# Reshaping a minibinder for ribosome-binding factor A

Our target was ribosome-binding factor A from a Phycisphaerae bacterium.

Target sequence: MSIRTEKIGSLIRRIVSETLLREVSDPRIDGLVSITKVEVTADLREARVYVSLLGNKNPAPTVLEGLRSATHRFHRELKEQLTMRTVPHVSFHLDESLKKEADVLRKIDEAMGRVPPSEAADDPVADKD

Starting binder: SRLQYEIDLRIENAELYAKFKKYEKAVQLLTFFIDSKKDKLSKETLEKLLRMRAEYQKKFDAQ

Predicted structure:
């Protein structure tokens, strides 16, 4: 693992986060948006920016469209703040890792929670489990 | 751990909101996180998050 790509990723994460808070007001970007990680390719051409969404009224695809509509602003800020000849192109992605871990734990609980298999059975849920 | 990763993430993002004086959003973020995870957080972590939230609430009220 390159210390350089880790340092660049950390710088991009901070610059993008600050630019989002300071200069982006797209109404599709509602609620709380957090940059969780930035993955920079080894050739330094791409930076994959992962986001976590909390308390958003808009669906995730809509929030991501708002972020993507500001891609040129993020790129311009990176060009101004990074001391690189060519700055990575930014792309935005939903960070599914936090959601997937919680979702897996819930599925395990459901499988062990005695959900009867059957559509033909009358529902005895009122008897409580 | 995934839980510790999420704790660290939420602390950092709350601090970023506070850096830009968006104290109400910092409080909202911490409140959502505490409420969503309260049964899973250690007492030490919960107390830290509550202190952060109280600090940011005071700063918001002072604006």
């Amino acid at each position: 693992m390159s210390i350089r790509t880790e340092k660049i990723g950390s710088l991009i994460r901070r610059i993008v986060s600050e630019t989002l808070l300071r200069e982006v007001s797209d109404p599709r970007i509602d609620g709380l948006v957090s940059i969780t990680k930035v993955e920079v390719t080894a050739d330094l051409r791409e930076a994959r920016v992962y986001v976590s969404l909390l308390g958003n009224k808009n669906p995730a695809p809509t929030v991501l469209e708002g972020l993507r509509s500001a891609t040129h602003r993020f790129h311009r800020e990176l060009k101004e703040q990074l001391t690189m000849r060519t700055v990575p192109h930014v792309s935005f992605h939903l960070d599914e890792s936090l959601k997937k871990e919680a979702d897996v734990l819930r599925k395990i609980d459901e499988a062990m929670g005695r959900v009867p298999p059957s559509e033909a059975a009358d529902d005895p849920v009122a008897d409580k489990d | 751990s995934r839980l510790q990763y999420e704790i660290d993430l939420r602390i950092e993002n709350a601090e970023l909101y506070a850096k830009f004086k968006k104290y109400e959003k910092a409080v909202q973020l911490l409140t959502f996180f505490i409420d969503s995870k309260k049964d899973k957080l250690s007492k030490e972590t919960l107390e830290k998050l509550l202190r952060m939230r109280a600090e940011y609430q005071k700063k918001f009220d002072a604006q």

Every structure and every change in binding described here came from a computer model, and none was measured.

## 1. Tyr5Phe

We began in the binder's first helix, where Tyr5 hydrogen-bonded to the backbone of target Thr36 and lay against target Leu98.

Predicted binding under Tyr5Phe was essentially preserved. The phenylalanine held no lasting contact, but the binder shifted and its Phe20 reached target Arg22, perhaps offsetting the loss. The starting sequence remained our working design.

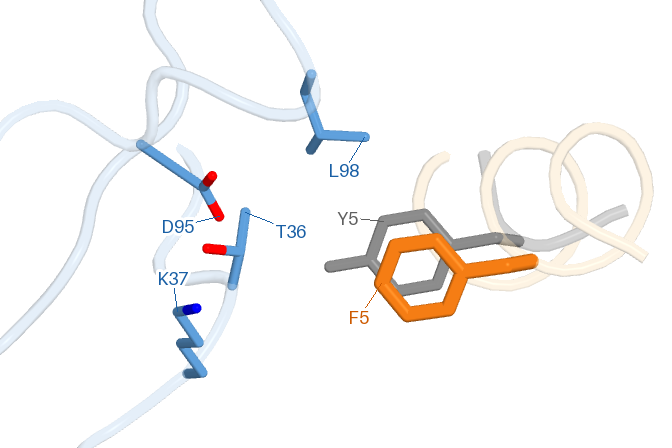
Tyr5Phe beside target Thr36 and Leu98, with the old side chain in gray, the new one in orange and target residues in blue. Throughout, dashed lines are the polar contacts of just the one model drawn; the text counts only contacts that most of the models share.

## 2. Glu6Tyr + Leu9Gly + Leu16Phe

Along the same helix, Glu6 touched target Leu98, Leu9 touched target Thr36, and Leu16 met target Ser17 and Leu21.

The combination was likely a major setback, and was dropped. The model could not place the binder reliably, leaving no contacts to interpret. Glycine can destabilize a helix and larger rings can crowd an interface, but we could not single out a cause.

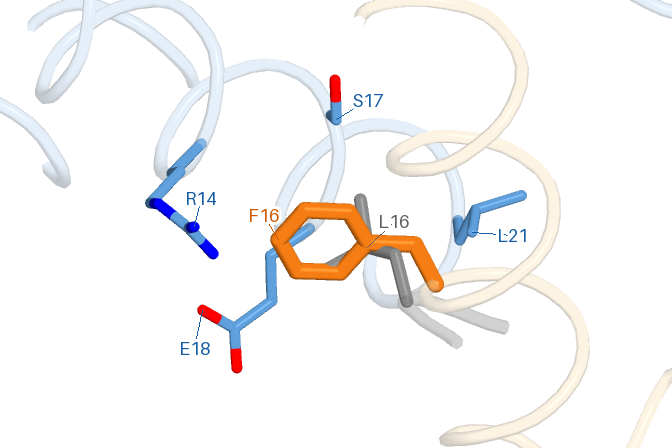
Leu16Phe near target Arg14, Ser17, Glu18 and Leu21.

## 3. Phe32Tyr

In the binder's second helix, Phe32 rested against target Leu32, Leu54 and Gly55.

Phe32Tyr strengthened predicted binding and entered the working design. Of those partners, the tyrosine retained only Leu54. A hydroxyl may suit a partly exposed ring, though the contacts did not explain the gain.

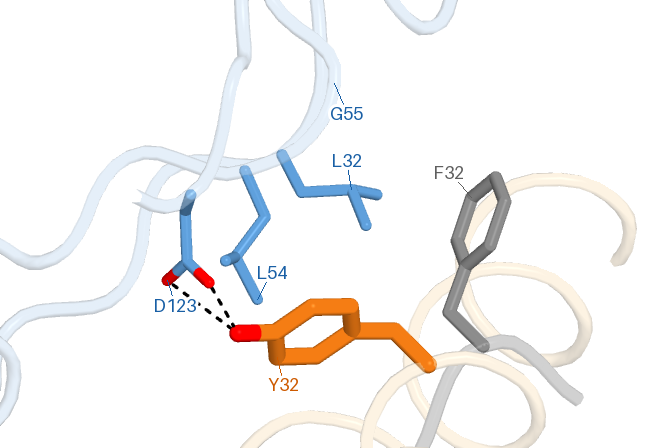
Phe32Tyr near target Leu32, Leu54 and Gly55.

## 4. Tyr17Phe + Asp39Asn + Lys40His

Binder Tyr17 lay on target Leu21 and Leu32 and hydrogen-bonded to the backbone of target Val33. In the binder's loop, Asp39 had no regular partner and Lys40 grazed target Leu105.

In this variant, modelled recognition of the target was better, and all three substitutions were carried forward. Phe17 kept both leucines and added target Ser34, His40 settled against Leu105, and Asn39 stayed free. As the binder shifted, its Asn13 exchanged a hydrogen bond to Ser34 for one to the backbone of target Ile35. Closer nonpolar packing may have helped, but no substitution could claim the credit alone.

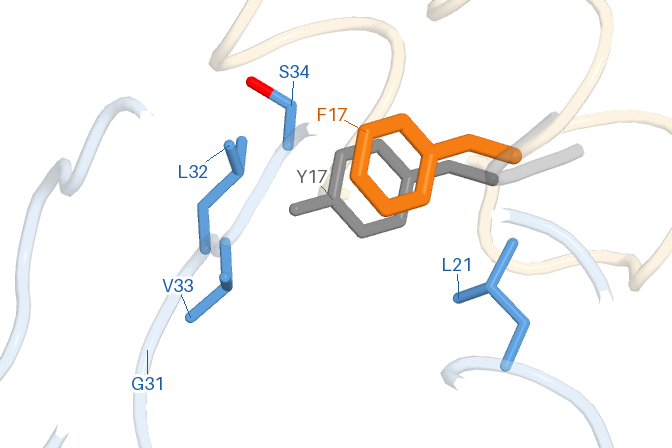
Tyr17Phe among target Leu21, Leu32, Val33 and Ser34.

## 5. Phe17His

Binder Phe17 now covered target Leu21, Leu32 and Ser34.

Phe17His was expected to weaken the complex greatly, so phenylalanine stayed. Histidine still reached both leucines, but the binder moved, losing hydrogen bonds from its Asn13 and Lys25 to the target backbone. This greasy patch probably favored a larger, less polar ring.

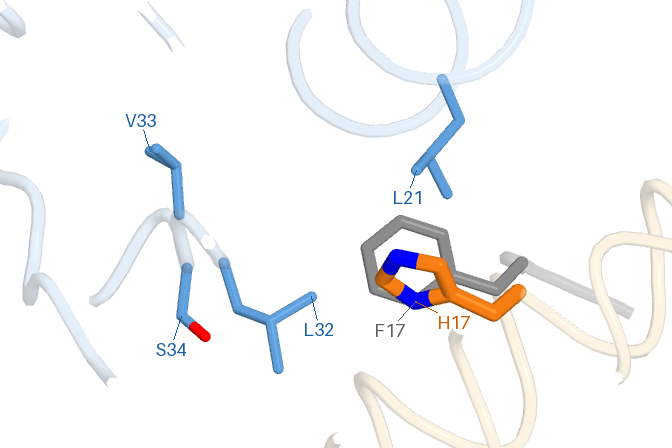
Phe17His beside target Leu21, Leu32 and Ser34.

## 6. Tyr5Phe + Leu9Glu

At this point binder Tyr5 only skimmed target Thr36, while binder Leu9 leaned on target Arg13 and Thr36.

The pair sharply weakened predicted affinity and was set aside. Phe5 just brushed target Glu6, and Glu9 formed a salt bridge with Arg13 but left Thr36. Since Tyr5Phe had been neutral in the starting design, suspicion fell on Glu9: an ion pair may not repay the cost of partly burying a charge.

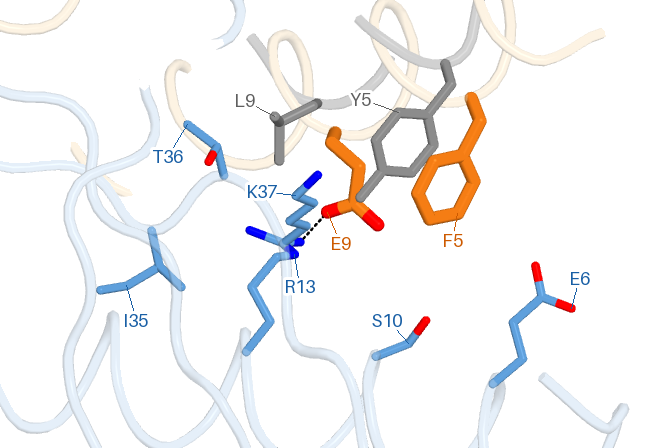
Leu9Glu and Tyr5Phe near target Glu6, Arg13 and Thr36.

## 7. Phe17Glu + Phe33Ile

Two binder rings changed here: Phe17, on target Leu21, Leu32 and Ser34, and Phe33, on target Leu98.

Computed binding was severely impaired, and neither substitution was kept. Glu17 held only Leu32, while Ile33 and binder Ser36 lost touch with Leu98. A charge on the leucine patch was plausibly costly, echoing the histidine result, though Ile33 may have contributed.

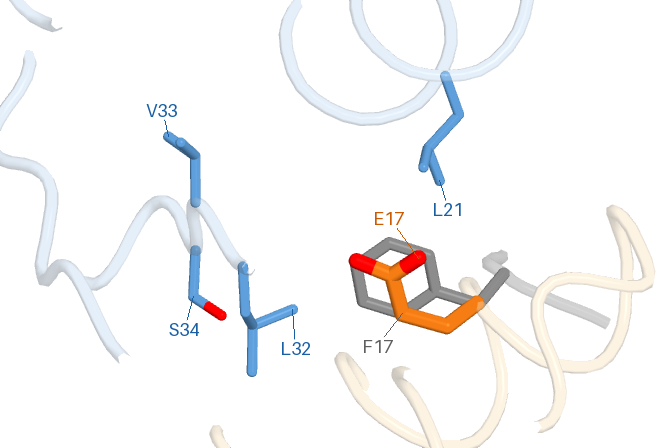
Phe17Glu near target Leu21, Leu32 and Ser34.

## 8. Tyr32Leu

In the working design, binder Tyr32 spanned target Leu54 and Leu98.

Tyr32Leu was likely a large step backward, and tyrosine remained. Leucine reached only Leu54, binder Phe33 and Ser36 came away from Leu98, and binder Lys25 lost its hydrogen bond to the backbone of target Gly31. A broad ring apparently helped seat the second helix in a way that hydrophobicity alone could not.

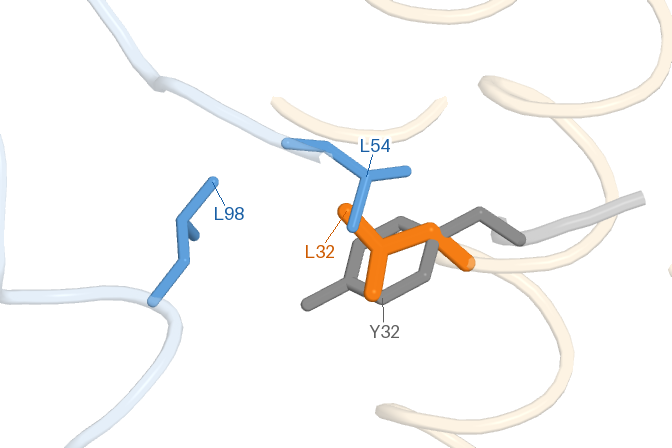
Tyr32Leu with target Leu54 and Leu98.

## 9. Arg10Ala

Arg10, in the binder's first helix, made only glancing contact with target Thr36 and Leu98.

Trimming it to alanine weakened modelled binding, so we kept arginine. Ala10 had no stable partner, binder Ser36 left Leu98, and binder Lys37 lost a salt bridge to target Glu101. The long side chain may have supported neighboring contacts.

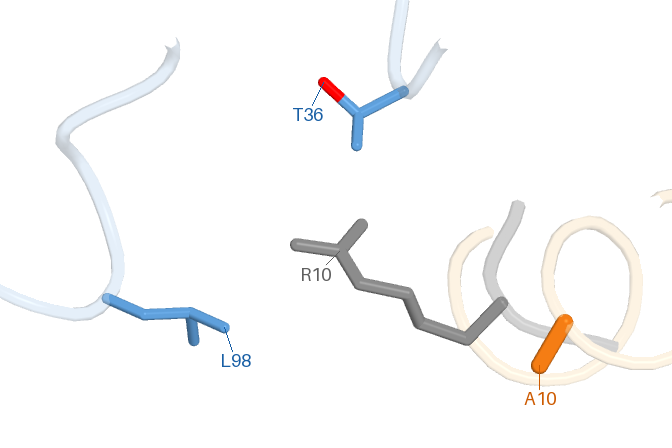
Arg10Ala near target Thr36 and Leu98.

## 10. Glu12Asp + Asn39Tyr

Binder Glu12 formed salt bridges with target Arg13 and Arg14, while Asn39, in the binder's loop, had no consistent partner.

In the double variant, predicted recognition was better, and it became the working design. Asp12 kept both bridges. Tyr39 lay against target Asp109 and Arg114 and hydrogen-bonded to the Arg114 backbone. Nearby, binder Lys37 gained target Leu105, while binder Leu16 moved from target Ser17 and Leu21 to Arg14. The new loop foothold was a plausible reason, although the shorter acid could also have helped.

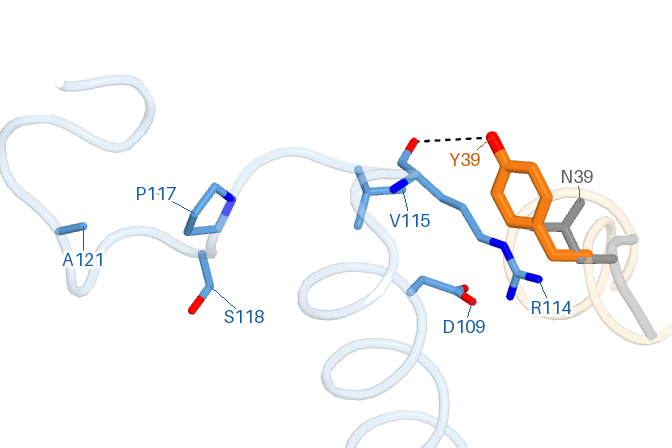
Asn39Tyr near target Asp109, Arg114 and Val115.

## 11. Asn13Thr + Tyr39Asn

Binder Asn13 sat on target Ser34 and hydrogen-bonded to target Arg13 and the Ile35 backbone. Binder Tyr39 engaged target Asp109 and Arg114.

These substitutions were expected to weaken the complex substantially and were discarded. Thr13 made only faint contacts, with no hydrogen bonds, and Asn39 merely rested on Arg114. Losing polar anchors at two separate sites probably accounted for the decline.

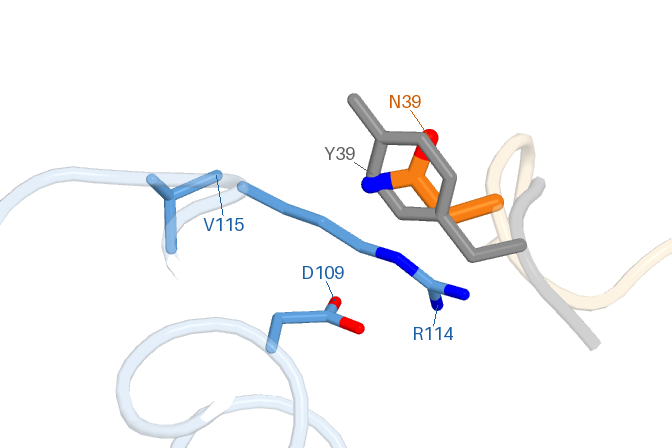
Tyr39Asn near target Asp109, Arg114 and Val115.

## 12. Tyr5Phe + Asn13Thr + Lys38Arg

Binder Tyr5 was again bonded to the backbone of target Thr36, and Asn13 to target Arg13 and Ile35. Lys38, in the binder's loop, had no lasting partner.

Predicted affinity fell steeply, and the working design stood. Phe5 and Thr13 lost those hydrogen bonds, and Arg38 found nothing to hold. Threonine, shorter and less suited to helices than asparagine, had now appeared in two large losses, though never alone.

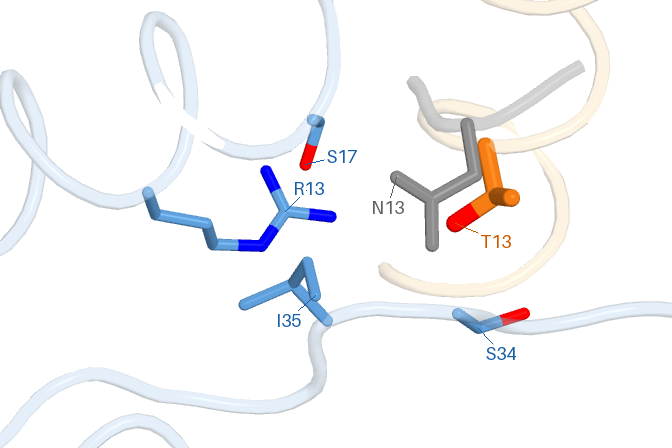
Asn13Thr near target Arg13, Ser34 and Ile35.

## 13. Glu6Ala

Binder Glu6 lay against target Leu98, close to the like charge of target Glu101.

Modelled binding under Glu6Ala was badly impaired, so glutamate stayed. Alanine removed the charge pairing but also gave up Leu98. That packing may have outweighed any repulsion, although the contacts hardly explained so large a loss.

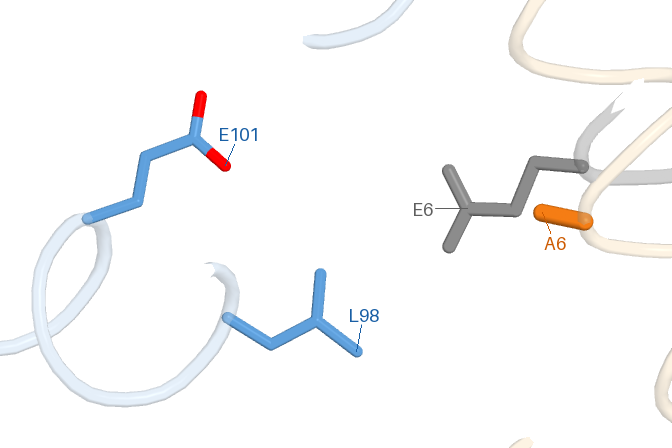
Glu6Ala near target Leu98 and Glu101.

## 14. Tyr5Phe + Tyr39Asn

Next came two binder tyrosines: Tyr5, bonded to the backbone of target Thr36, and Tyr39, set against target Asp109 and Arg114.

The pair was likely a setback and was not retained. Phe5 lost its contact, and Asn39 only grazed target Val115. Given the earlier tolerance of Phe5, the lost loop foothold seemed the likelier cause. The milder decline than in step 11 also pointed to a cost from Thr13 there.

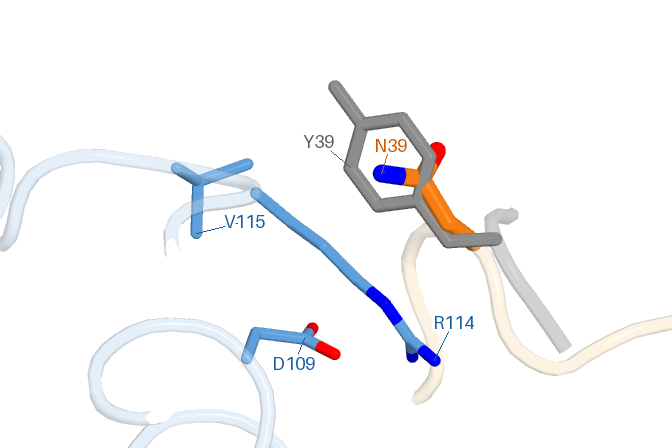
Tyr39Asn with target Asp109, Arg114 and Val115.

## 15. Glu6Gln + Lys19Asp

Binder Glu6 touched target Leu98 near Glu101, and binder Lys19 formed a salt bridge with target Glu18.

Together these substitutions greatly weakened computed binding, and both were left behind. Gln6 met its neighbors only lightly, while Asp19 lost the bridge. An acid facing Glu18 was probably unfavorable, and once again neutralizing position 6 came with poorer Leu98 contact.

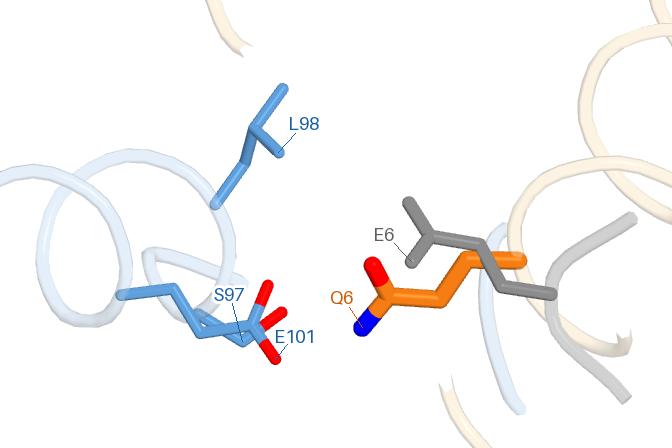
Glu6Gln near target Ser97, Leu98 and Glu101.

## 16. Leu9His

Binder Leu9 nestled against target Arg13 and Thr36.

In the Leu9His variant, predicted recognition was poorer, so leucine remained. Histidine kept Arg13 and hydrogen-bonded to the Thr36 backbone, but binder Tyr5 lost its own bond there and binder Glu6 left target Leu98. As with glutamate, a new polar interaction seemed a poor exchange for leucine's fit.

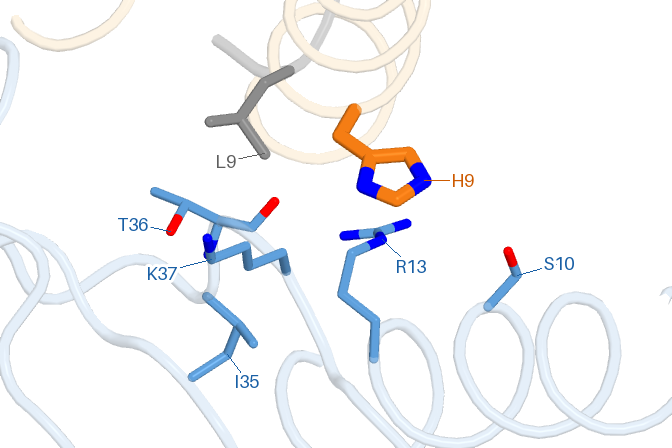
Leu9His near target Arg13, Ile35 and Thr36.

## 17. Asn13Leu + Ser36Tyr

Binder Asn13 linked target Arg13, Ser34 and Ile35, while Ser36, in the binder's second helix, lightly touched target Leu105.

This pair was expected to weaken the complex markedly and was not adopted. Leu13 kept Ser34 but its side chain could not hydrogen-bond. Tyr36 reached target Glu101, while binder Glu6 and Lys37 lost their leucine partners on the target. Missing hydrogen bonds, added bulk or both could have been responsible.

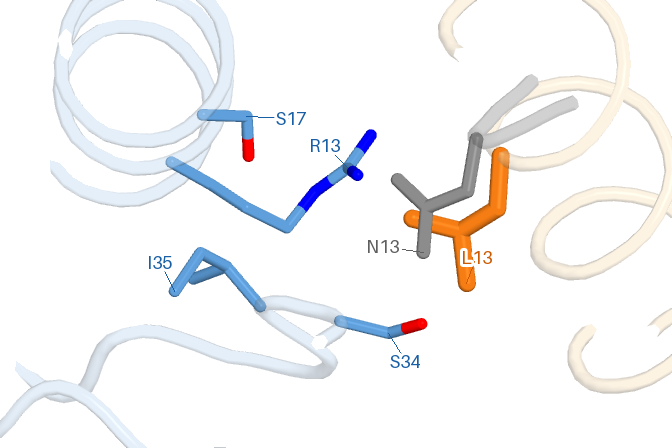
Asn13Leu near target Arg13, Ser34 and Ile35.

## 18. Leu29Met

Leu29, in the binder's second helix, sat against target Leu32.

Leu29Met lowered predicted affinity, and leucine stayed. Methionine only skimmed target Leu32, Ser34 and Leu54, and binder Lys25 lost its bond to target Gly31. The flexible chain probably fitted less snugly than the branched one.

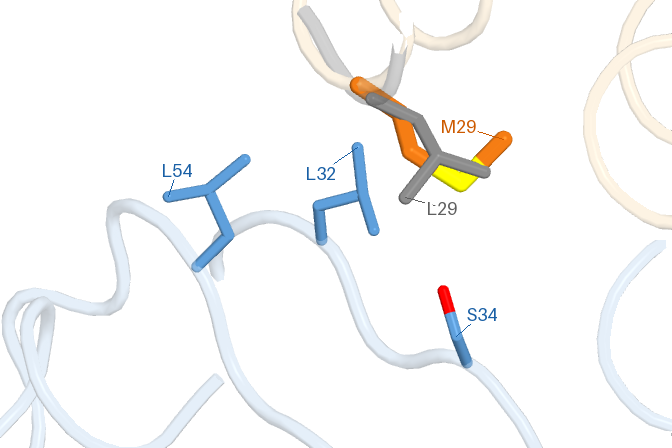
Leu29Met near target Leu32, Ser34 and Leu54.

## What the predictions favored

The best design emerged from step 10 and carried Glu12Asp + Tyr17Phe + Phe32Tyr + Asp39Tyr + Lys40His. Its interface was modelled with confidence, and its predicted binding was far better than at the start.

Final binder: SRLQYEIDLRIDNAELFAKFKKYEKAVQLLTYFIDSKKYHLSKETLEKLLRMRAEYQKKFDAQ

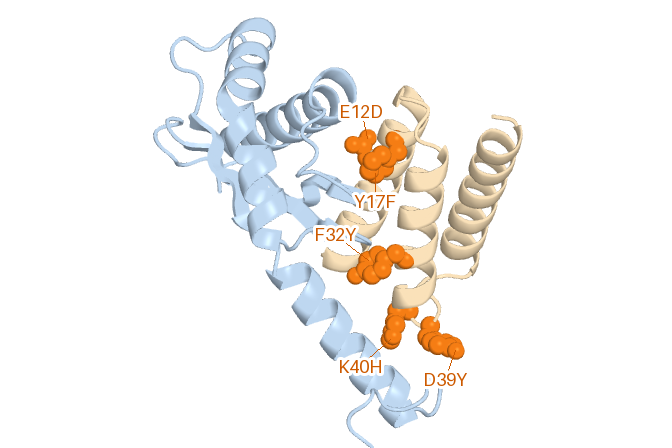
The final complex, with the target in pale blue, the binder in pale orange and side chains differing from the start as orange spheres.

The predictions favored nonpolar cover for the target's leucines: binder Phe17 on Leu21 and Leu32, Phe20 on Leu21, Leu29 on Leu32, and Tyr32 on Leu54. Binder Leu9 suited the spot beside target Arg13 and Thr36.

Around that packing, the favored design placed an acid at binder position 12 facing target Arg13 and Arg14, lysine at 19 facing target Glu18, and asparagine at 13 bonding to the target's Ile35 backbone. In the binder's loop, Tyr39 and His40 reached target Leu105, Asp109 and Arg114. These preferences were less certain, because none was tested alone.

The predictions argued against polar or charged replacements at binder positions 9 and 17, leucine at 32, and methionine at 29. They also disfavored trimming binder Glu6 or Arg10 to alanine, however dispensable their contacts looked.